# Mutating a helical minibinder against a Flavobacteriaceae lipocalin-like protein

## The starting design and how it sits

The target is a lipocalin-like domain-containing protein from Flavobacteriaceae, and the sequence used may be just one domain of it.

Target: MKNVYLFTVLLGVLFFSCSNDDDNPSSINTCEALAEVIYEEDFNAISTANYEVTEIALNDECLEITIRSSGCEPESWEMNLYSVDAFYTVFPLQRVVKIELINEQLCQAVFQKTVSFNLTPFQVDGQNEIPLTIEGWDEQIIYAY

Starting binder, 75 residues: MEELEQLLEILQQMIFYYFQMIRLLREFQQQAKQQGDQEAQQIVEQQIRQAKKELRRVKREYRQVSREYNRVKRQ

In silico complex, binder last:
């Protein structure tokens, strides 16, 4: 009971922290979606078995990813791009990356979908670039920023 | 165009807010597991599920607004 009250109070305090525009250096971008760094347990639970990656291209801050999968129509597929809040000690630092496809459709037609992801959340202070190892893609993508 | 930009900024802040909340809840979940507090574990798990559901909705809105913004910008 005391722990539940503390959670509620903490959530309320976060709402009153005001607009800290300075804490969010990302400007409005032209990419469709935002790449996300998440907790390791959630990252490890992501399945990558329900799609095939057919193309990846990096344009400035936007990583364009095309996947192939089966379904009824691709417009309602949800694609997410994640990394984990953990770093390897190997120089240079590397990010492991997973693509999540949320698709519960049961049709067997094959479609492709392309989504561009803003990579600025993957930046690491003190680095001018970070290699991305994306599960399902054999080549590292070097994100220079 | 400025309305879409402001909405994207608000949605991005909400996404960061929910990420930080889920990370904090995961830390509390680990603490509850170490203490063997089964009631706290159930409460925190429910809060995580609810936060993830809301985050998914906000991410969908962000993408819809982002597509509209990019469509208008390219005209």
């Amino acid at each position: 009971m005391k722990n539940v009250y503390l959670f509620t109070v903490l959530l309320g305090v976060l709402f009153f922290s005001c607009s800290n525009d300075d804490d969010n250096p990302s400007s409005i971008n032209t990419c469709e979606a935002l790449a996300e760094v998440i907790y390791e347990e959630d990252f490890n639970a992501i399945s990558t078995a329900n799609y095939e990656v057919t193309e990846i291209a990096l344009n400035d801050e936007c990583l364009e990813i095309t996947i192939r999968s089966s379904g009824c129509e691709p417009e309602s597929w949800e694609m997410n791009l994640y990394s984990v809040d953990a770093f390897y000690t190997v120089f240079p630092l590397q990010r492991v990356v997973k693509i999540e496809l949320i698709n519960e459709q049961l049709c067997q037609a094959v479609f492709q979908k392309t989504v561009s992801f803003n990579l600025t959340p993957f930046q690491v202070d003190g680095q001018n670039e970070i290699p991305l190892t994306i599960e399902g893609w054999d080549e590292q993508i070097i994100y220079a920023y | 165009m400025e309305e879409l930009e402001q909405l994207l900024e608000i949605l991005q802040q909400m996404i960061f807010y929910y990420f930080q909340m889920i990370r904090l809840l995961r830390e509390f979940q680990q603490q509850a597991k170490q203490q063997g507090d089964q009631e706290a574990q159930q409460i925190v798990e429910q809060q995580i599920r609810q936060a993830k559901k809301e985050l998914r909705r906000v991410k969908r809105e962000y993408r819809q607004v982002s597509r509209e913004y990019n469509r208008v910008k390219r005209q």

All structures and binding outcomes here are computer predictions, and none is a measurement.

The binder's two helices lie against an acidic stretch of the target. On helix 1, Gln12 and Phe19 rest on target Leu34 and Ile38, Arg23 pairs with target Asp85, and Arg26 reaches target Tyr39, Glu41 and Asp42. On helix 2, Lys52, Lys59, Arg60 and Arg67 form salt bridges with target Asp42, Glu36, Glu78 and Glu32, respectively. Binder Arg63 hydrogen-bonds to a target strand at Met79 and Asn80, while Ser66 and Asn70 follow the backbone of the target's Thr30–Glu32 loop.

## The Thr30–Glu32 loop and the helix 1 face

In trial 1, p.Ser66Tyr renders the binder neither more nor less potent at binding the target, by prediction. Binder Ser66 hydrogen-bonds to the backbone of target Cys31 and Glu32 and leans on Glu32. The longer tyrosine bonds to the backbone of target Thr30 instead and covers all three residues. The binder shifts, and its Arg63 comes off target Ala33, so the new contacts may merely replace the old. Serine stays.

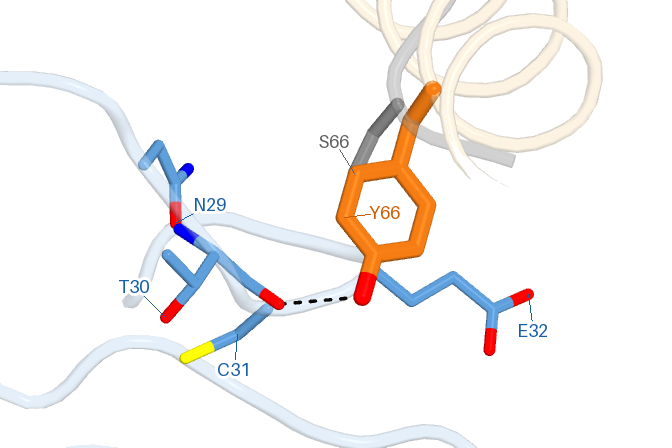
The p.Ser66Tyr site with target Asn29, Thr30, Cys31 and Glu32, showing the old side chain in gray, the new one in orange and target residues in blue. Throughout, dashed lines are the polar contacts of just the one model drawn; the text counts only contacts that most of the models share.

Trial 2 assesses p.Phe28Trp, whose predicted binding is on par with that of the best design so far, still the starting sequence. Neither aromatic side chain at this helix 1 position holds a steady contact with the target. Binder Tyr62 loses its hydrogen bond to target Asn29 at no evident cost. The mutation is not kept.

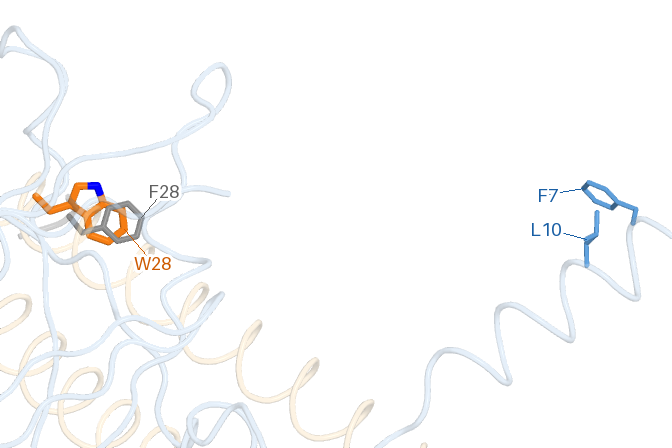
The p.Phe28Trp site with target Phe7 and Leu10.

Trial 3 examines p.Ile15Val/p.Arg26Val/p.Phe28Trp, and the result is a predicted loss relative to the best design so far. The variant cannot be placed reliably on the target, so its contacts are unknown. Beforehand, binder Ile15 only grazes target Leu34, whereas Arg26 lies on target Tyr39 and pairs with Glu41 and Asp42. Valine has neither the reach nor the charge for those salt bridges. That makes position 26 a plausible culprit, but this trial cannot separate the mutations, and all are dropped.

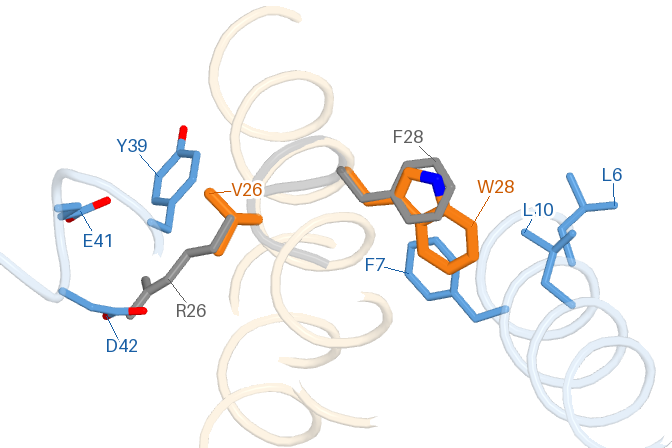
The p.Arg26Val/p.Phe28Trp sites, with the variant overlaid on the earlier design's pose, near target Phe7, Tyr39, Glu41 and Asp42.

In trial 4, I'd call p.Phe19Tyr neutral for predicted binding. Binder Phe19, on helix 1, rests on target Ile38. Tyrosine preserves that contact, extends it to target Val37 and adds a hydrogen bond to the Val37 backbone, while binder Tyr62 again lets go of target Asn29. A new hydrogen bond may gain little when its partners must first give up water. The mutation is set aside.

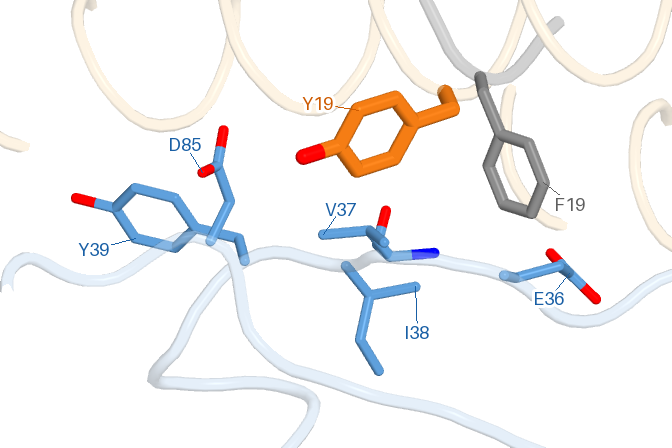
The p.Phe19Tyr site with target Glu36, Val37, Ile38, Tyr39 and Asp85.

## Helix 2 and the acidic surface

Introducing p.Val44Leu in trial 5 is expected to leave binding intact. Neither valine nor leucine at this helix 2 position makes a lasting target contact, so the added carbon has no apparent role at the interface. The pose moves and binder Tyr62 loses its bond to target Asn29. The starting design remains the reference.

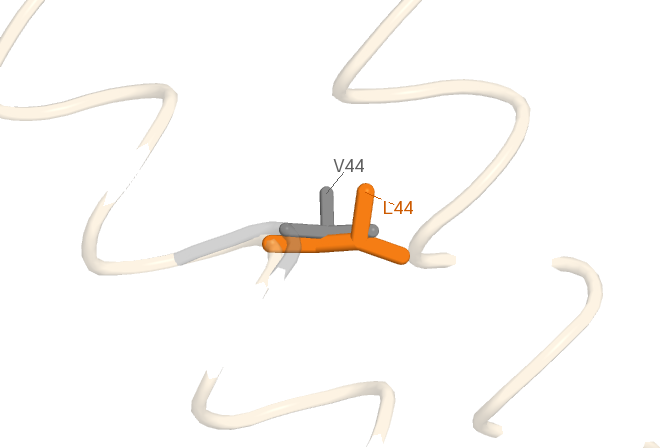
The p.Val44Leu site, with the old binder overlaid on the new pose and no target residue near enough to draw.

In trial 6, p.Leu55Lys renders the binder far more potent at binding the target, by prediction. Binder Leu55 has no steady partner, but lysine at this helix 2 position forms a salt bridge with target Glu36, which binder Lys59 already engages. The likely benefit is a flexible, positive side chain where leucine offers the carboxylate nothing. As the pose adjusts, binder Arg56 settles against target Glu78 and the bond from binder Tyr62 to target Asn29 disappears. This variant becomes the best design so far.

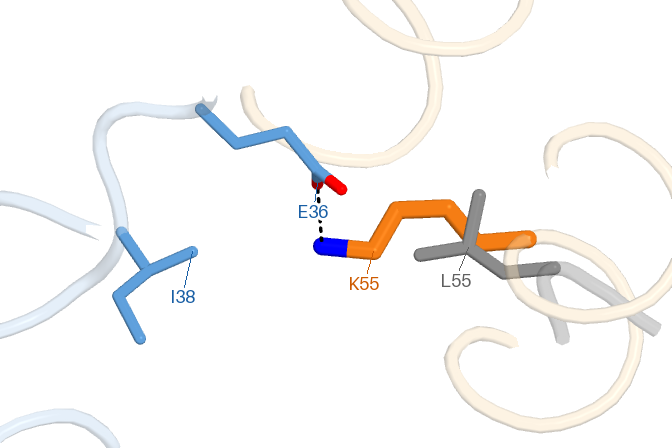
The p.Leu55Lys site with target Glu36 and Ile38.

Trial 7 assesses p.Leu24Phe/p.Glu39Gln/p.Arg60Gln, whose predicted binding is stronger than that of the best design so far. Binder positions 24 on helix 1 and 39 on helix 2 have no steady target contact before or after. Binder Arg60 by now only brushes target Glu78, as does the glutamine replacing it. The pose shifts, and binder Arg23 comes to lie on target Tyr39. The mutated residues' own contacts do not explain the gain, and none can be credited alone. All three are carried forward.

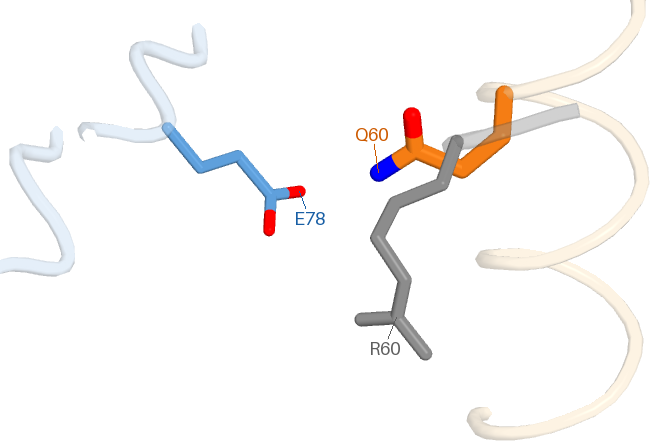
The p.Arg60Gln site with target Glu78.

Trial 8 examines p.Ser66Tyr on this background, and the result is a large predicted loss relative to the best design so far. Serine bonds to the backbone of target Cys31 and leans on Glu32. Tyrosine again bonds to the target Thr30 backbone and spreads over Thr30 to Glu32. In the shifted pose, binder Arg26 gains a salt bridge with target Glu41, but binder Arg23 leaves target Tyr39, Arg63 leaves target Ala33, and Arg67 loses its salt bridge with target Glu32. The ring tolerated in trial 1 seems to fit this arrangement poorly, at its neighbors' expense. Serine stays.

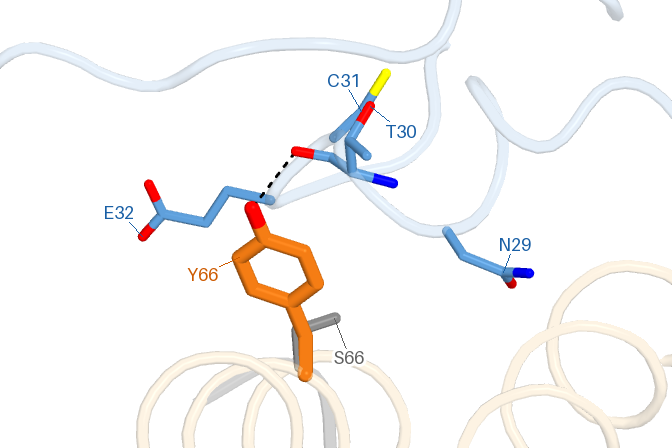
The p.Ser66Tyr site with target Asn29, Thr30, Cys31 and Glu32, the old binder overlaid on the new pose.

In trial 9, I'd call p.Arg56Asn neutral for predicted binding. Binder Arg56 on helix 2 forms a salt bridge with target Glu78, and the shorter, uncharged asparagine has no steady contact. After a shift in pose, binder Gln60 hydrogen-bonds to Glu78 and binder Gln12 to target Thr120. These bonds may compensate for the lost charge pair. Arginine is retained.

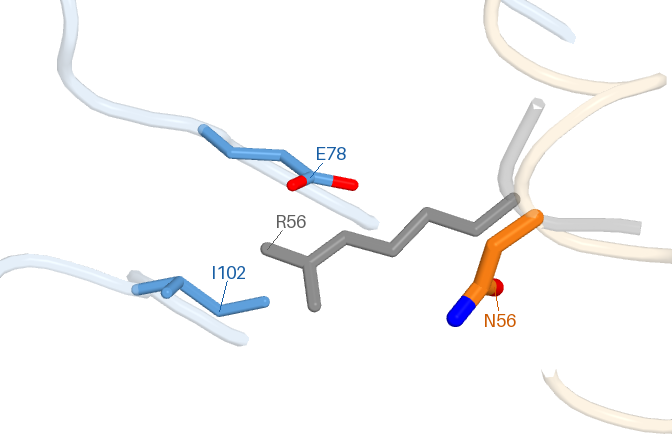
The p.Arg56Asn site with target Glu78 and Ile102.

## Around target Tyr39 and the Glu32–Ala33 segment

Introducing p.Gln30His in trial 10 is predicted to raise binding. Both glutamine and histidine at this helix 1 position hydrogen-bond to target Tyr39, and far along the interface binder Lys73 gains contact with target Thr30. The more rigid imidazole may present its polar group more consistently, though the contacts alone do not establish why it helps. His30 joins the best design so far.

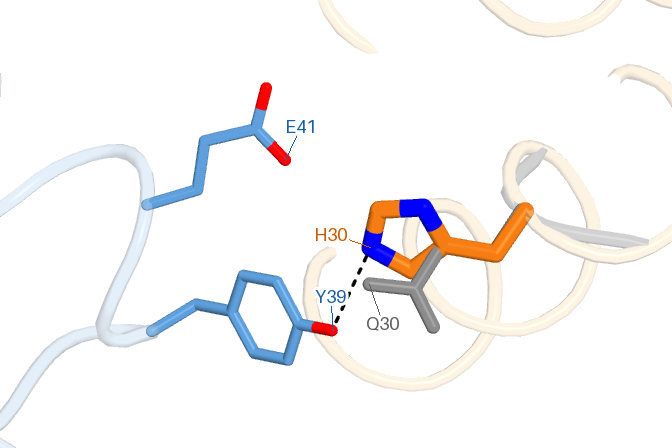
The p.Gln30His site with target Tyr39 and Glu41, the old binder overlaid on the new pose.

In trial 11, p.Ser66Tyr renders the His30 design far less potent in predicted binding. Serine here bonds to the backbone of target Glu32, whereas tyrosine lies against target Cys31 and Glu32 with no hydrogen bond. Binder Arg26 picks up target Glu41, but binder Ile15 comes off target Leu34, Arg63 comes off target Ala33, and Asn70 loses its bond to the target Thr30 backbone. As in trial 8, the cost appears to be spread over several surrounding contacts. The mutation is rejected.

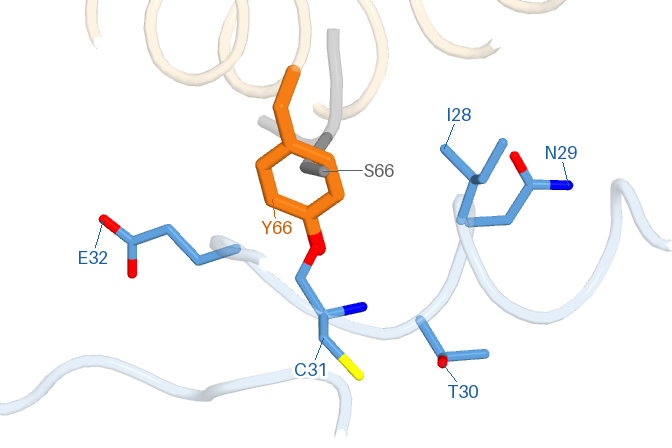
The p.Ser66Tyr site with target Ile28, Asn29, Thr30, Cys31 and Glu32.

Trial 12 assesses p.Ile15Arg/p.Arg23Thr/p.Arg63Lys, whose predicted binding is far weaker than that of the best design so far. No dependable pose emerges. Before mutation, binder Ile15 sits against target Leu34 and Glu36, and Arg23 lies on target Tyr39 while pairing with Asp85. Binder Arg63 covers target Ala33 and bonds to Asn80 and the Met79 backbone. Arginine puts charge at a partly nonpolar contact, threonine cannot form a salt bridge, and lysine lacks arginine's broad hydrogen-bonding group. Any of these could contribute, and none is kept.

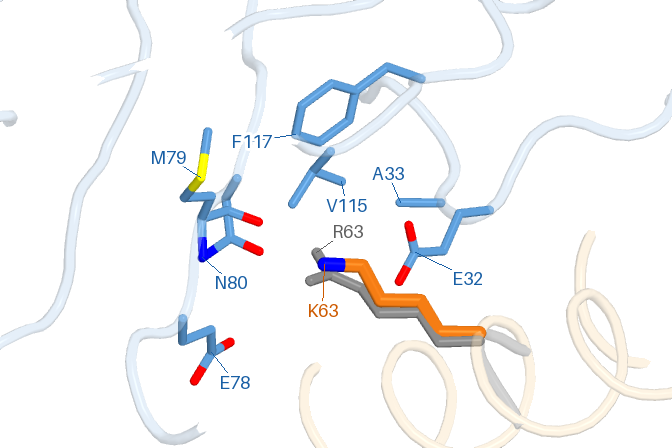
The p.Arg63Lys site, with the variant overlaid on the earlier design's pose, near target Glu32, Ala33, Glu78, Met79 and Asn80.

## Helix 1 and the connecting loop

Trial 13 examines p.Phe28Leu, and the result is predicted parity with the best design so far. Binder Phe28 now touches target Val4, and leucine gives up that contact. Together with the tryptophan of trial 2, this suggests that the size of the hydrophobic side chain here matters little. Phenylalanine stays.

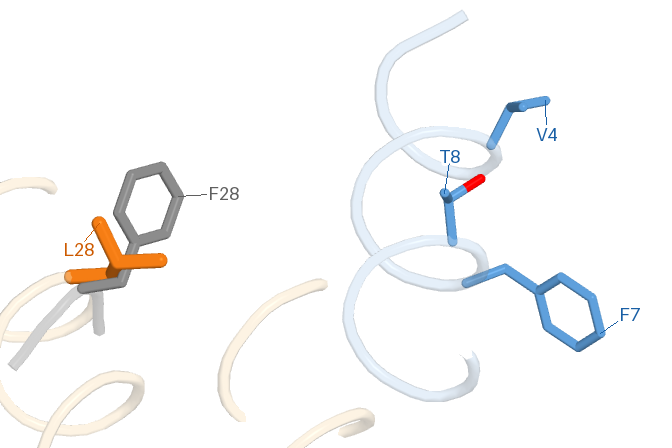
The p.Phe28Leu site with target Val4, Phe7 and Thr8.

In trial 14, I'd call p.Asp37Gly neutral for predicted binding. Binder Asp37 lies in the loop between the helices, and neither it nor glycine holds a target contact. The pose shifts, but removing a negative charge this far from the acidic surface brings no evident benefit. The mutation is not adopted.

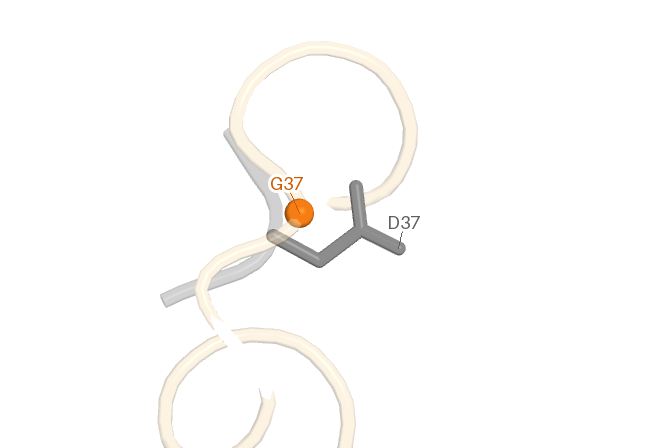
The p.Asp37Gly site, with the old binder overlaid on the new pose and no target residue within drawing range.

Introducing p.Phe19Val in trial 15 is predicted to raise binding. Binder Phe19 at this stage presses on target Val37, Ile38 and Asp85, while valine only skims target Glu36 and Val37. One helical turn away, binder Arg23 gains a hydrogen bond to the target Val37 backbone. Removing the ring may give that arginine room, which would also fit the lack of gain from the equally bulky tyrosine in trial 4. Val19 is carried into the best design so far.

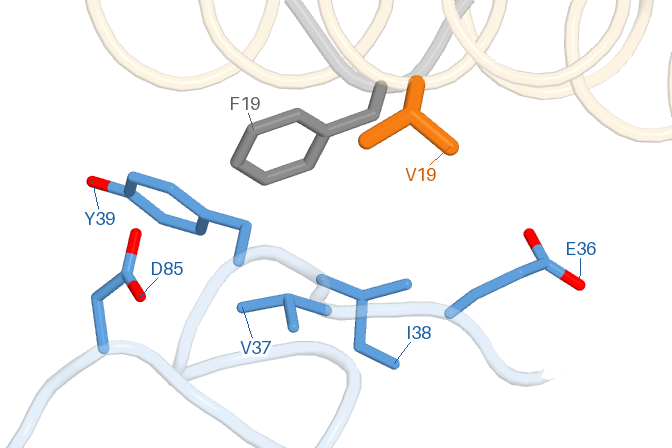
The p.Phe19Val site with target Glu36, Val37, Ile38, Tyr39 and Asp85.

In trial 16, p.Met21Gln renders the binder neither more nor less potent in predicted binding. Binder Met21 on helix 1 touches target Leu11 in the starting design, but has no steady partner by now, and neither does glutamine. The target seems indifferent to the added polarity. Methionine stays.

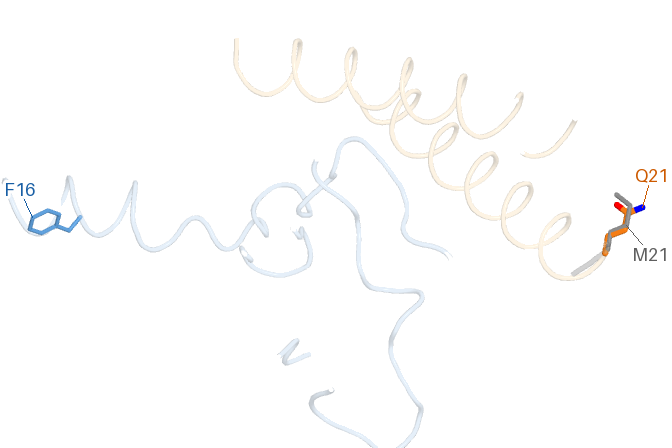
The p.Met21Gln site with target Phe16.

## The Cys31 region and the binder's bend

Trial 17 assesses p.Ser66His, whose predicted binding is on par with that of the best design so far. Serine leans on target Glu32 and bonds to its backbone. With a shift in pose, histidine bonds to the backbone of target Asn29 and Cys31 and rests on Cys31 and Glu32. A ring can therefore be accommodated here. Histidine is smaller than tyrosine and may hold the loop with less disturbance to its neighbors, though the two are tested on different backgrounds. Serine is retained.

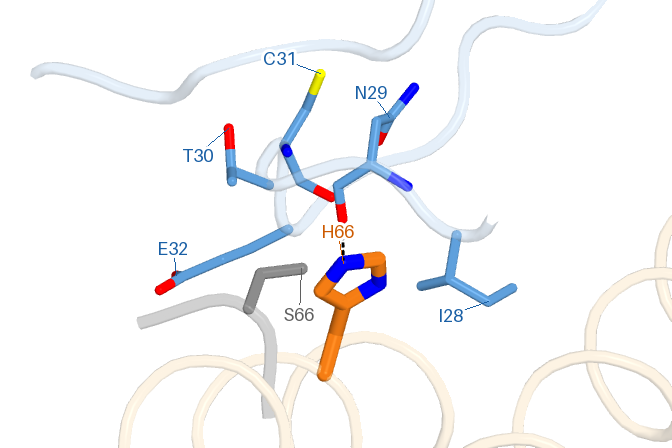
The p.Ser66His site with target Ile28, Asn29, Thr30, Cys31 and Glu32.

Trial 18 examines p.Asp37Asn, and the result is predicted parity with the best design so far. Asparagine keeps the shape of this binder loop residue without its charge, and neither form engages the target. As with glycine, the position appears too remote to matter. Aspartate stays.

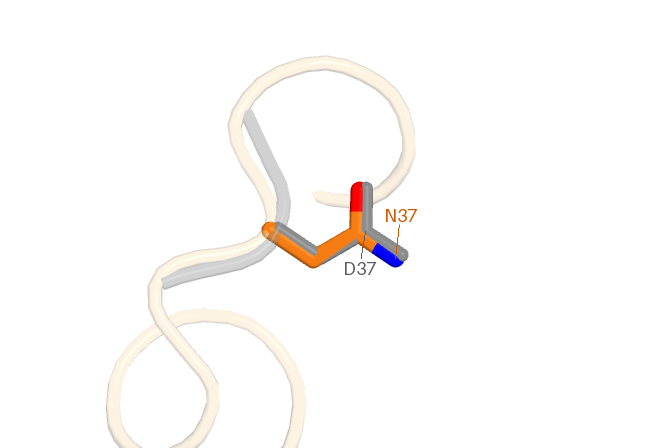
The p.Asp37Asn site, with the old binder overlaid on the new pose and no target residue close enough to show.

In trial 19, I'd call p.Gln35Met neutral for predicted binding. Binder Gln35 lies near the end of helix 1 without a steady target contact, and the more hydrophobic methionine finds no partner either. It is not kept.

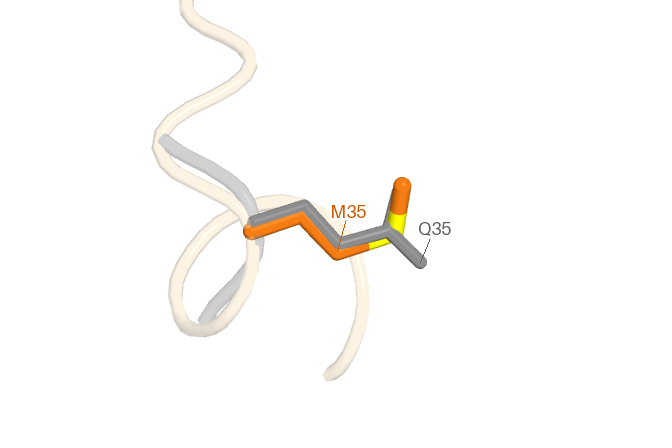
The p.Gln35Met site, with the old binder overlaid on the new pose and no target residue nearby to draw.

## What this target wants from a binder

The overall best design comes from trial 15 and carries p.Phe19Val/p.Leu24Phe/p.Gln30His/p.Glu39Gln/p.Leu55Lys/p.Arg60Gln. It is predicted to bind far better than the starting design, and its interface is modelled with confidence.

Final binder: MEELEQLLEILQQMIFYYVQMIRFLREFQHQAKQQGDQQAQQIVEQQIRQAKKEKRRVKQEYRQVSREYNRVKRQ

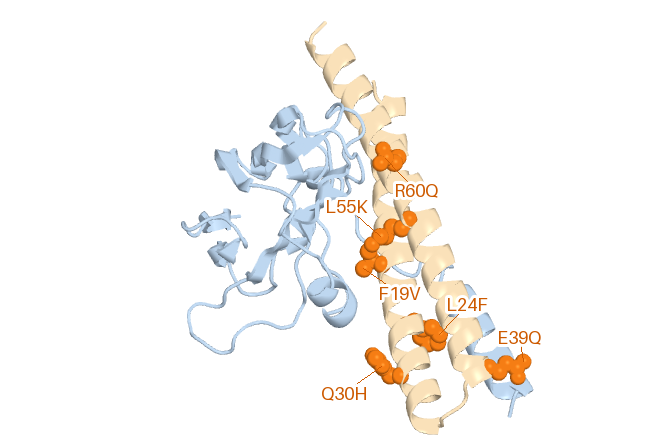
The whole final complex, with the target in pale blue, the binder in pale orange and side chains that differ from the start as orange spheres.

Above all, the predictions favor long, positive side chains facing the target's carboxylates. Binder Lys55 and Lys59 pair with target Glu36, Arg26 and Lys52 with target Asp42, Arg23 with target Asp85, and Arg67 with target Glu32. Lys55 has the clearest support from a single mutation, while most of these roles are inferred from contacts. Binder Arg56 pairs with target Glu78, but that bridge appears replaceable.

The favored design surrounds these charges with hydrogen bonds and modest packing. Binder Lys59 and Arg63 bond to the target strand around Met79, Asn80 and Tyr82, and the small, polar Ser66 and Asn70 bond to the target's Thr30–Glu32 backbone. Binder Gln12, Ile15 and Tyr62 cover target Leu34, while Arg23 and Arg26 lie on target Tyr39. The predictions prefer valine to an aromatic ring at binder position 19. They also prefer histidine to glutamine at position 30, although His30 is not among the final design's main contacts.

The predictions argue against tyrosine at binder position 66 in the improved designs, and against the combined mutations that replace Ile15 along with interface arginines. The substitutions tried at binder positions 21, 28, 35, 37 and 44 make little predicted difference. The favored binder matches the acidic surface with positive charge and leaves its arginines room to reach the target's loop.